# Recognition of a helix-turn-helix protein by a minibinder

An arginine on a loop stood out in the binding site of the target, a helix-turn-helix protein, offering a positive charge on a surface otherwise rich in acidic and small residues. A 94-residue minibinder lay against this surface through its first helix. All structures and outcomes described here were computed, and none was measured in an experiment.

Target sequence: MSGLGKKRSKFGTFVDMNGISQKDLCDATGLNKKTLSRICNEDDASLRAITRQALIEAVRELTGNQRVKEADFWDV

Starting binder sequence: SAEDAVELTIARFRLAAHLPKRRLEQMIEAARRGGPASVPEMRRMIRDLQRRGLARIEEIRREPGMTPEAIEKIEARLRKTRREMEEALRRFLQ

This is the structural model for those sequences.
Amino acid sequence: MSGLGKKRSKFGTFVDMNGISQKDLCDATGLNKKTLSRICNEDDASLRAITRQALIEAVRELTGNQRVKEADFWDV
Amino acid sequence: SAEDAVELTIARFRLAAHLPKRRLEQMIEAARRGGPASVPEMRRMIRDLQRRGLARIEEIRREPGMTPEAIEKIEARLRKTRREMEEALRRFLQ
């Protein structure tokens, strides 16, 4: 039952593994800290399509990895 | 939708403005650790942000569906980013 106590979402794990700070992500996306906290901690956070696209574009630029896709993090 | 397209344009502008600031901050951090530093290059980055940002805003003004409110958001973002970069450089030079 380890899934009930998850600390990070798939997106949050990716952000952590790539050393992207919360401040960097807030500044890059314009999303507030509370919203980003939910996105990074909950796999089932409800996200608009344009929010998912903005997040993907941000992490591609911040990591230099253009192969990152929405499907890596979310079931859309 | 036209509103979604405008929102995405604003998000992309924000990201584009953030990247030069992030690079400037990285250059300052490296210099503080004893790495190479070029104040003229750092100042040039701030001027380039302003020049490229203003040019991009002029392109965006001509996009269909663009509103005065959206333009003000990206103008305010450019001013904010430029001020933040200038402050970071000022602190480094003190």

That arginine, target R48, paired with binder D4 and E7. Further along helix 1 the charges were reversed, with binder R12, K21 and R22 meeting target E57, D27 and D24, respectively. Each mutant was made from the running best, initially the starting design, and compared with it.

## 1. L8M

Binder L8, in helix 1, rested against target Q53. The L8M mutant was classified, by prediction, as strongly affinity-reducing and was discarded. It could not be placed reliably on the target. Methionine is longer and more flexible than leucine, and may have fitted this spot less snugly.

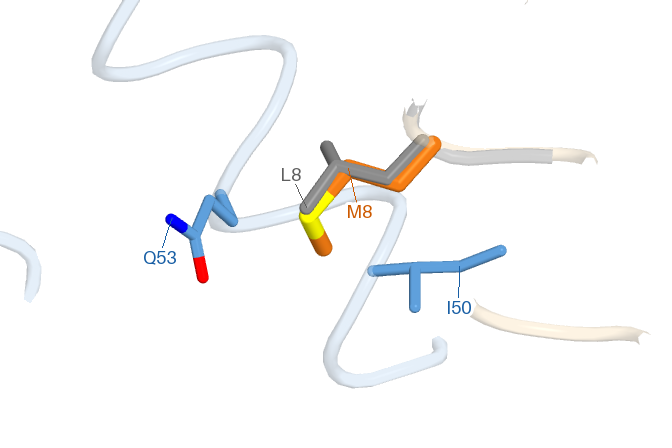
L8M overlaid on the earlier pose, with the old side chain in gray, the new one in orange and target I50 and Q53 in blue. Here and below, any dashes link polar atoms that lie close in one sampled model; the text goes by what most predictions agree on, which may be fewer bonds.

## 2. L15Y

Binder L15, also in helix 1, lay against target E57, A58 and E61. Engineered into the running best, L15Y greatly loosened predicted binding. No dependable bound structure emerged, perhaps because the aromatic ring was too bulky to sit so near the target helix.

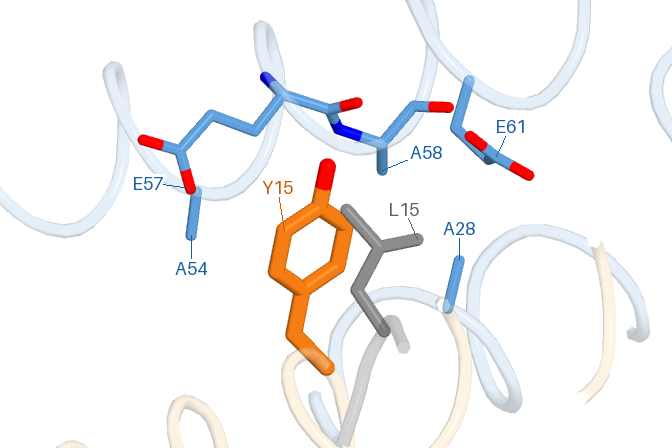
L15Y beside target A28, A54, E57, A58 and E61.

## 3. E63R

Binder E63 occupied a loop and had no lasting contact with the target. What E63R did to predicted binding was improve it, and the change was carried forward. The arginine made no stable contact either, so the contacts did not explain the gain. A more positive binder may simply have suited the largely acidic site.

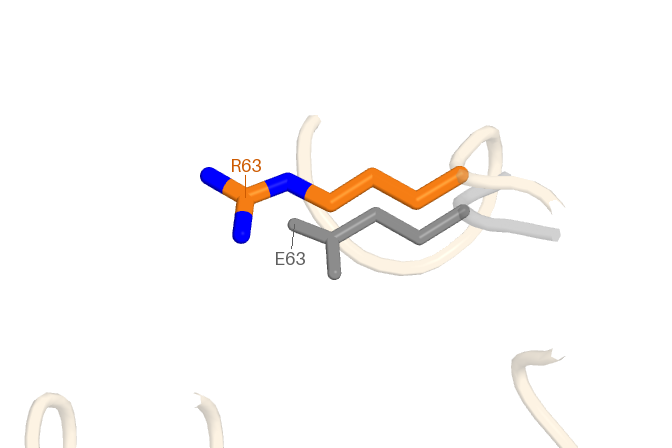
E63R, with no target residue near enough to be drawn.

## 4. E7D

Binder E7, in helix 1, formed a salt bridge with target R48 and touched target I50. Applied to the running best, E7D strongly disfavored modelled binding. Aspartate kept both interactions, leaving the loss without an obvious cause. Its shorter reach or its lower tendency to form a helix could have been responsible.

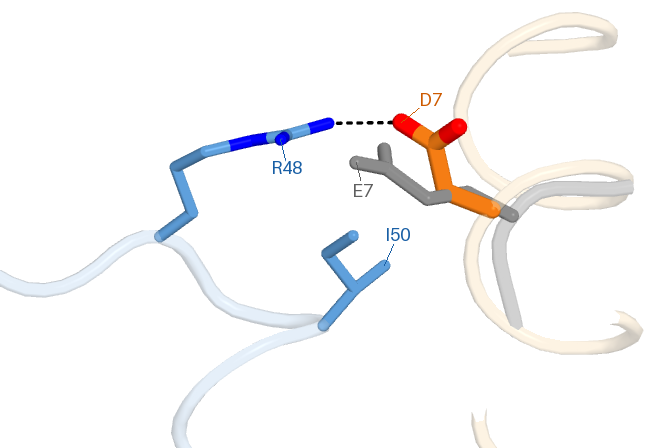
E7D beside target R48 and I50.

## 5. R14I

Binder R14, in helix 1, hydrogen-bonded to the backbone of target D27 and leaned on target T29 and G30. R14I was predicted to leave the binder holding the target more tightly, and it joined E63R in the running best.

The isoleucine packed against target G30. Meanwhile, binder L15 gained contact with target A28, and binder R77, from helix 3, took over hydrogen bonding to the D27 backbone. A compact nonpolar side chain probably suited the surface at glycine while giving neighboring residues room to approach.

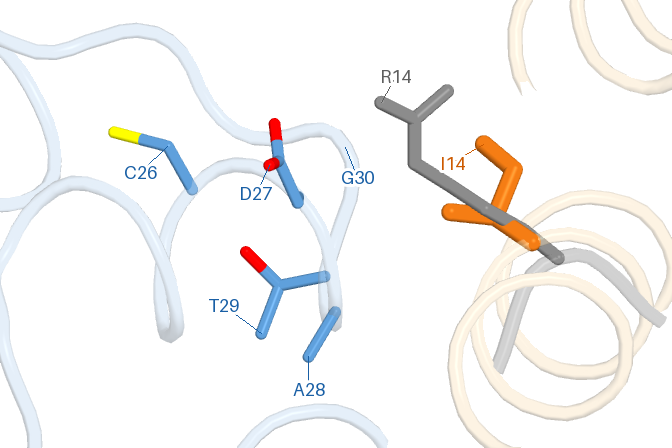
R14I beside target C26, D27, A28, T29 and G30.

## 6. R12K+R77L

Binder R12 formed a salt bridge with target E57, and binder R77 bonded to the backbone of target D27. The predicted classification of R12K+R77L was sharply affinity-reducing. Its position on the target was uncertain. A leucine side chain cannot donate a hydrogen bond, and lysine pairs with a carboxylate differently from arginine, so either change might have contributed.

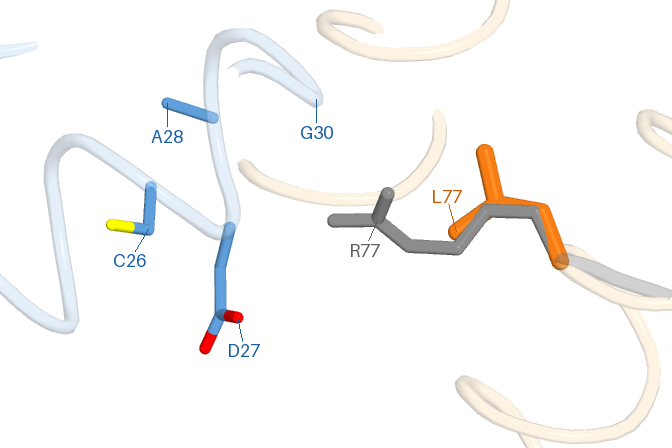
R77L overlaid on the earlier pose, near target C26, D27, A28 and G30.

## 7. H18Y+P40A

Binder H18, in helix 1, hydrogen-bonded to target D24 and lay against target D27 and A28. Binder P40, in helix 2, had no persistent target contact. Introduced into the running best, H18Y+P40A markedly loosened computed binding. No convincing complex was obtained. Tyrosine may have been too long for the histidine's niche, although an effect of P40A on the fold could not be excluded.

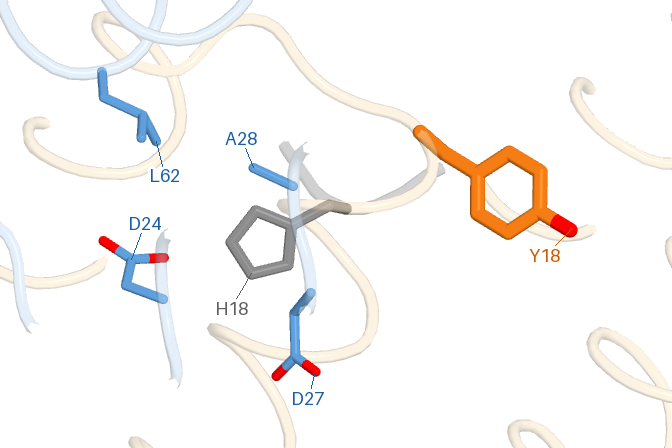
H18Y superimposed on the earlier pose, near target D24, D27, A28 and L62.

## 8. I14V+K80R

Binder I14 covered target G30, while binder K80, in helix 3, only grazed target D27. What I14V+K80R did to predicted binding was reduce it severely. Neither new residue stayed in touch with the target. Valine, a carbon smaller than isoleucine, plausibly fell short of G30, but neither change was tried alone.

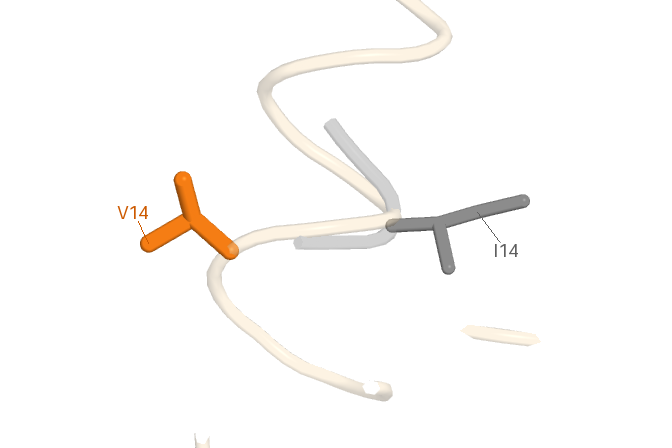
I14V, with the old binder overlaid on the new pose and no target residue close enough to show.

## 9. H18F

Binder H18, the hydrogen-bond partner of target D24, was next changed on its own. Applied to the running best, H18F heavily disfavored predicted binding. The mutant had no well-defined bound position. Phenylalanine retains a flat ring but is larger and lacks polar atoms, suggesting that ring packing alone was not enough here.

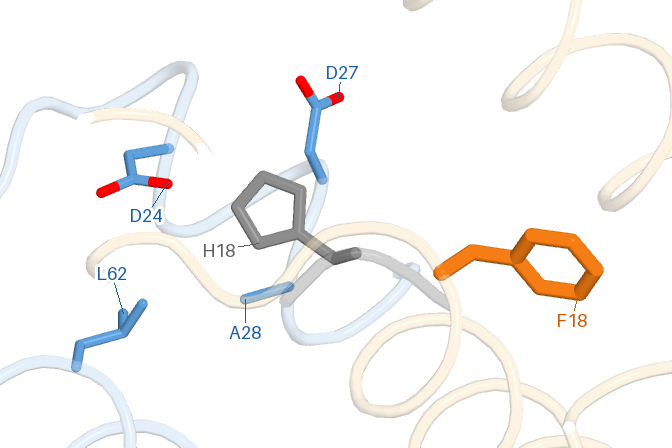
H18F overlaid on the earlier pose, near target D24, D27, A28 and L62.

## 10. D4F

Binder D4, near the start of helix 1, paired with target R48 and touched target I50. In the prediction, D4F left the binder holding the target far less tightly. New contacts could not be assigned with confidence. Any nonpolar packing that the ring might have offered I50 apparently failed to replace the salt bridge.

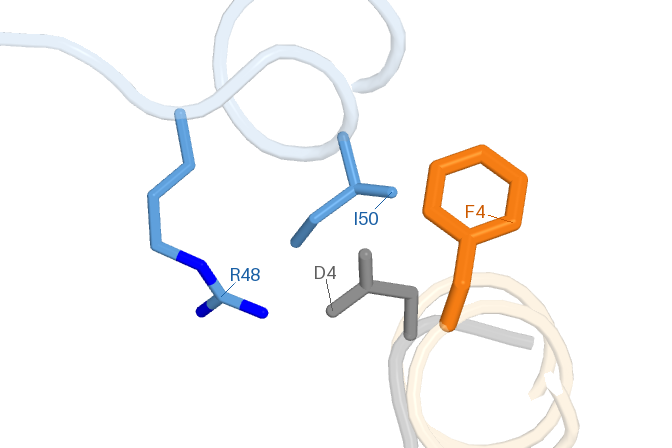
D4F superimposed on the earlier pose, near target R48 and I50.

## 11. E7P

Binder E7 was the other acidic partner of target R48 and also lay against target I50. The E7P mutant was classified as strongly affinity-reducing in the computation. No reliable arrangement of the two proteins was found. Proline removed the charge and, lacking a backbone amide hydrogen, probably disturbed helix 1 as well.

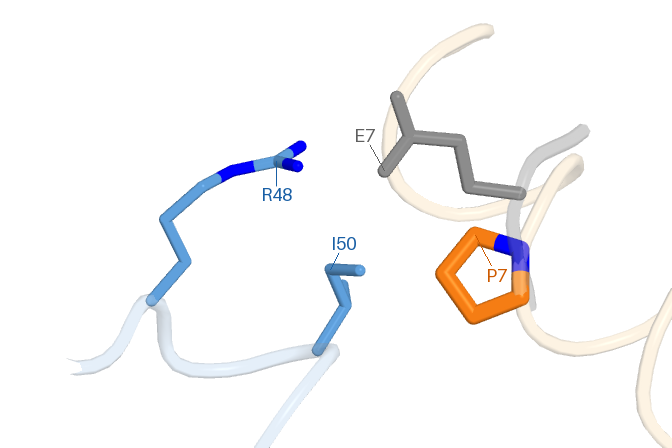
E7P overlaid on the earlier pose, near target R48 and I50.

## 12. L15Y

Binder L15 by now touched target A28 as well as E57, A58 and E61. Engineered into this later running best, L15Y again greatly loosened predicted binding. The bound structure was once more uncertain. The same result in both backgrounds supported the idea that this space accommodated leucine but not a large ring.

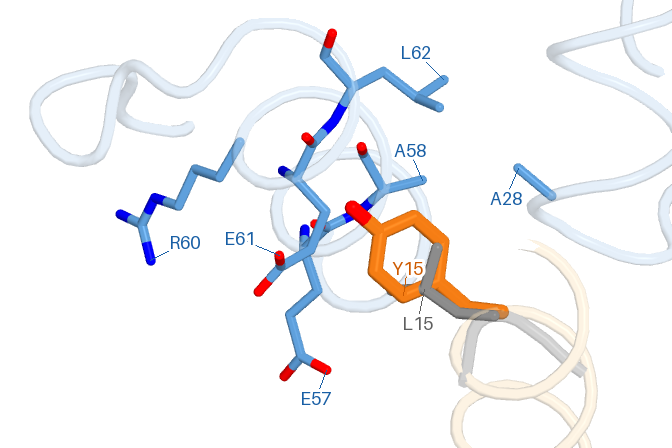
L15Y superimposed on the earlier pose, near target A28, E57, A58, R60, E61 and L62.

## 13. L8P+R12W

Binder L8 rested on target Q53, and binder R12 paired with target E57. The predicted effect of L8P+R12W, relative to the running best, was to reduce binding sharply. The mutant could not be positioned with confidence. Proline may have distorted helix 1, and tryptophan could not supply the salt bridge, but their separate costs were unknown.

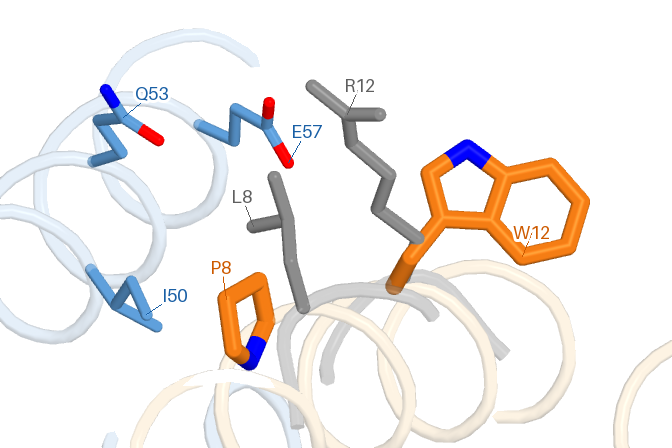
L8P+R12W beside target I50, Q53 and E57.

## 14. H18K

Binder H18 sat beside the acidic target residues D24 and D27 and against target A28. Applied to the running best, H18K strongly disfavored modelled binding. No trustworthy complex resulted, despite the complementary charge. Taken with the tyrosine and phenylalanine mutants, this suggested a preference for histidine's combination of a small ring and a well-placed hydrogen-bonding nitrogen.

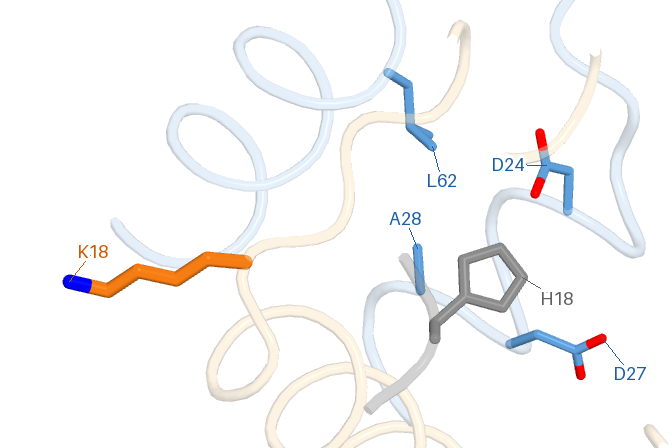
H18K overlaid on the earlier pose, near target D24, D27, A28 and L62.

## 15. A11H+P36R

Binder A11, in helix 1, scarcely reached target A28 and A54, and binder P36, in a loop, had no lasting target contact. A11H+P36R was predicted to leave the binder more tightly bound, and both changes entered the running best.

H11 hydrogen-bonded to the backbone of target T29 and settled against target L31 and A54, whereas R36 found no regular partner. The histidine plausibly filled an underused space. However, R36 added positive charge, as E63R had, and the gain could not be assigned to either change alone.

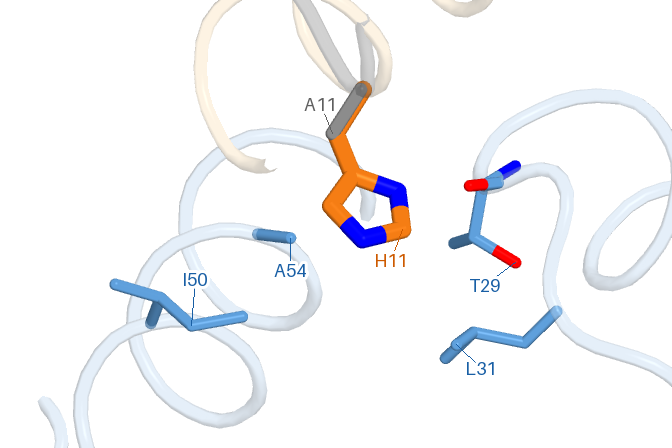
A11H beside target T29, L31, I50 and A54.

## 16. I57V

Binder I57, in helix 2, made no sustained contact with the target. The I57V mutant was classified, by prediction, as roughly affinity-neutral and was not retained. Valine likewise stayed out of the interface, and the fold presumably tolerated the slightly smaller side chain.

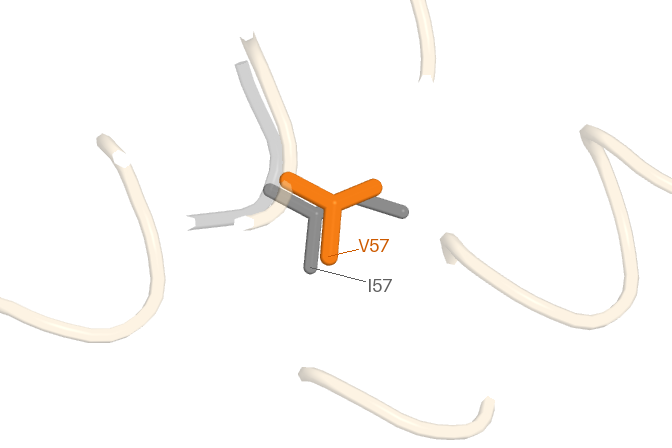
I57V, with no target residue near enough to be drawn.

## 17. K80H

Binder K80, in helix 3, only brushed target D27. Engineered into the running best, K80H approximately preserved predicted binding and was not kept. Histidine made no stable target contact, implying that the lysine's glancing touch mattered little. This pointed toward I14V as the cause of the loss in mutant 8, without proving it.

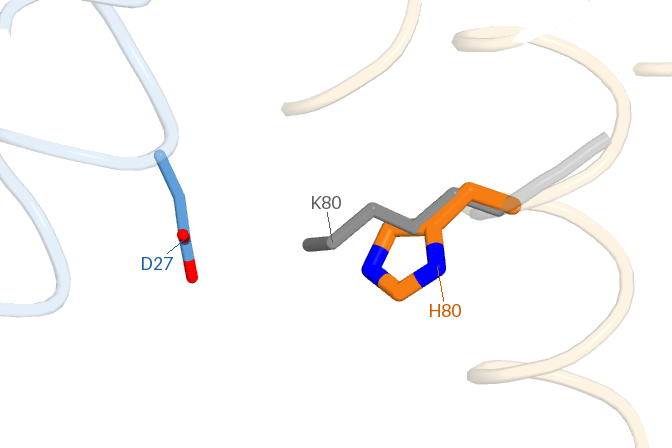
K80H beside target D27.

## The final design

The overall best was mutant 15, which carried A11H+R14I+P36R+E63R. It was predicted to bind far better than the starting design, and its interface was modelled with confidence.

Final binder sequence: SAEDAVELTIHRFILAAHLPKRRLEQMIEAARRGGRASVPEMRRMIRDLQRRGLARIEEIRRRPGMTPEAIEKIEARLRKTRREMEEALRRFLQ

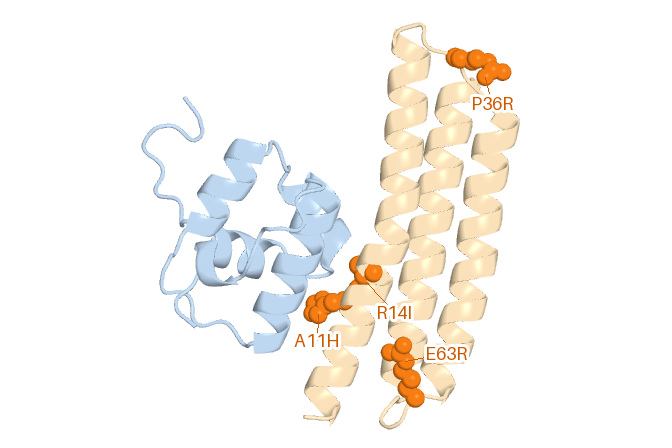
The whole final complex, with the target in pale blue, the binder in pale orange and the side chains that differ from the start as orange spheres.

## What this target wants from a binder

The predictions favored a helix whose charges complemented the site. At one end, binder D4 and E7 engaged target R48 and I50, with glutamate clearly preferred over aspartate at position 7. Further along, binder R12, K21 and R22 formed salt bridges with target E57, D27 and D24, although none of these basic residues was changed in isolation.

Aliphatic side chains of moderate size supplied much of the packing: binder L8 on target Q53, binder I14 on target G30, and binder L15 among target A28, E57, A58 and E61. Hydrogen bonds came from binder H18 to target D24, and from binder H11 and R77 to the target backbone at T29 and D27. Added positive charge in the binder's loops also accompanied improvement.

The predictions argued against methionine at binder position 8, aromatic rings at positions 4 and 15, proline within helix 1, and every replacement tried for H18. Shortening I14 or replacing R12 or R77 also appeared risky, on the weaker evidence of double mutants. Modest changes were tolerated at binder positions 57 and 80, but on the contact face of helix 1 even a close chemical relative could carry a large predicted cost.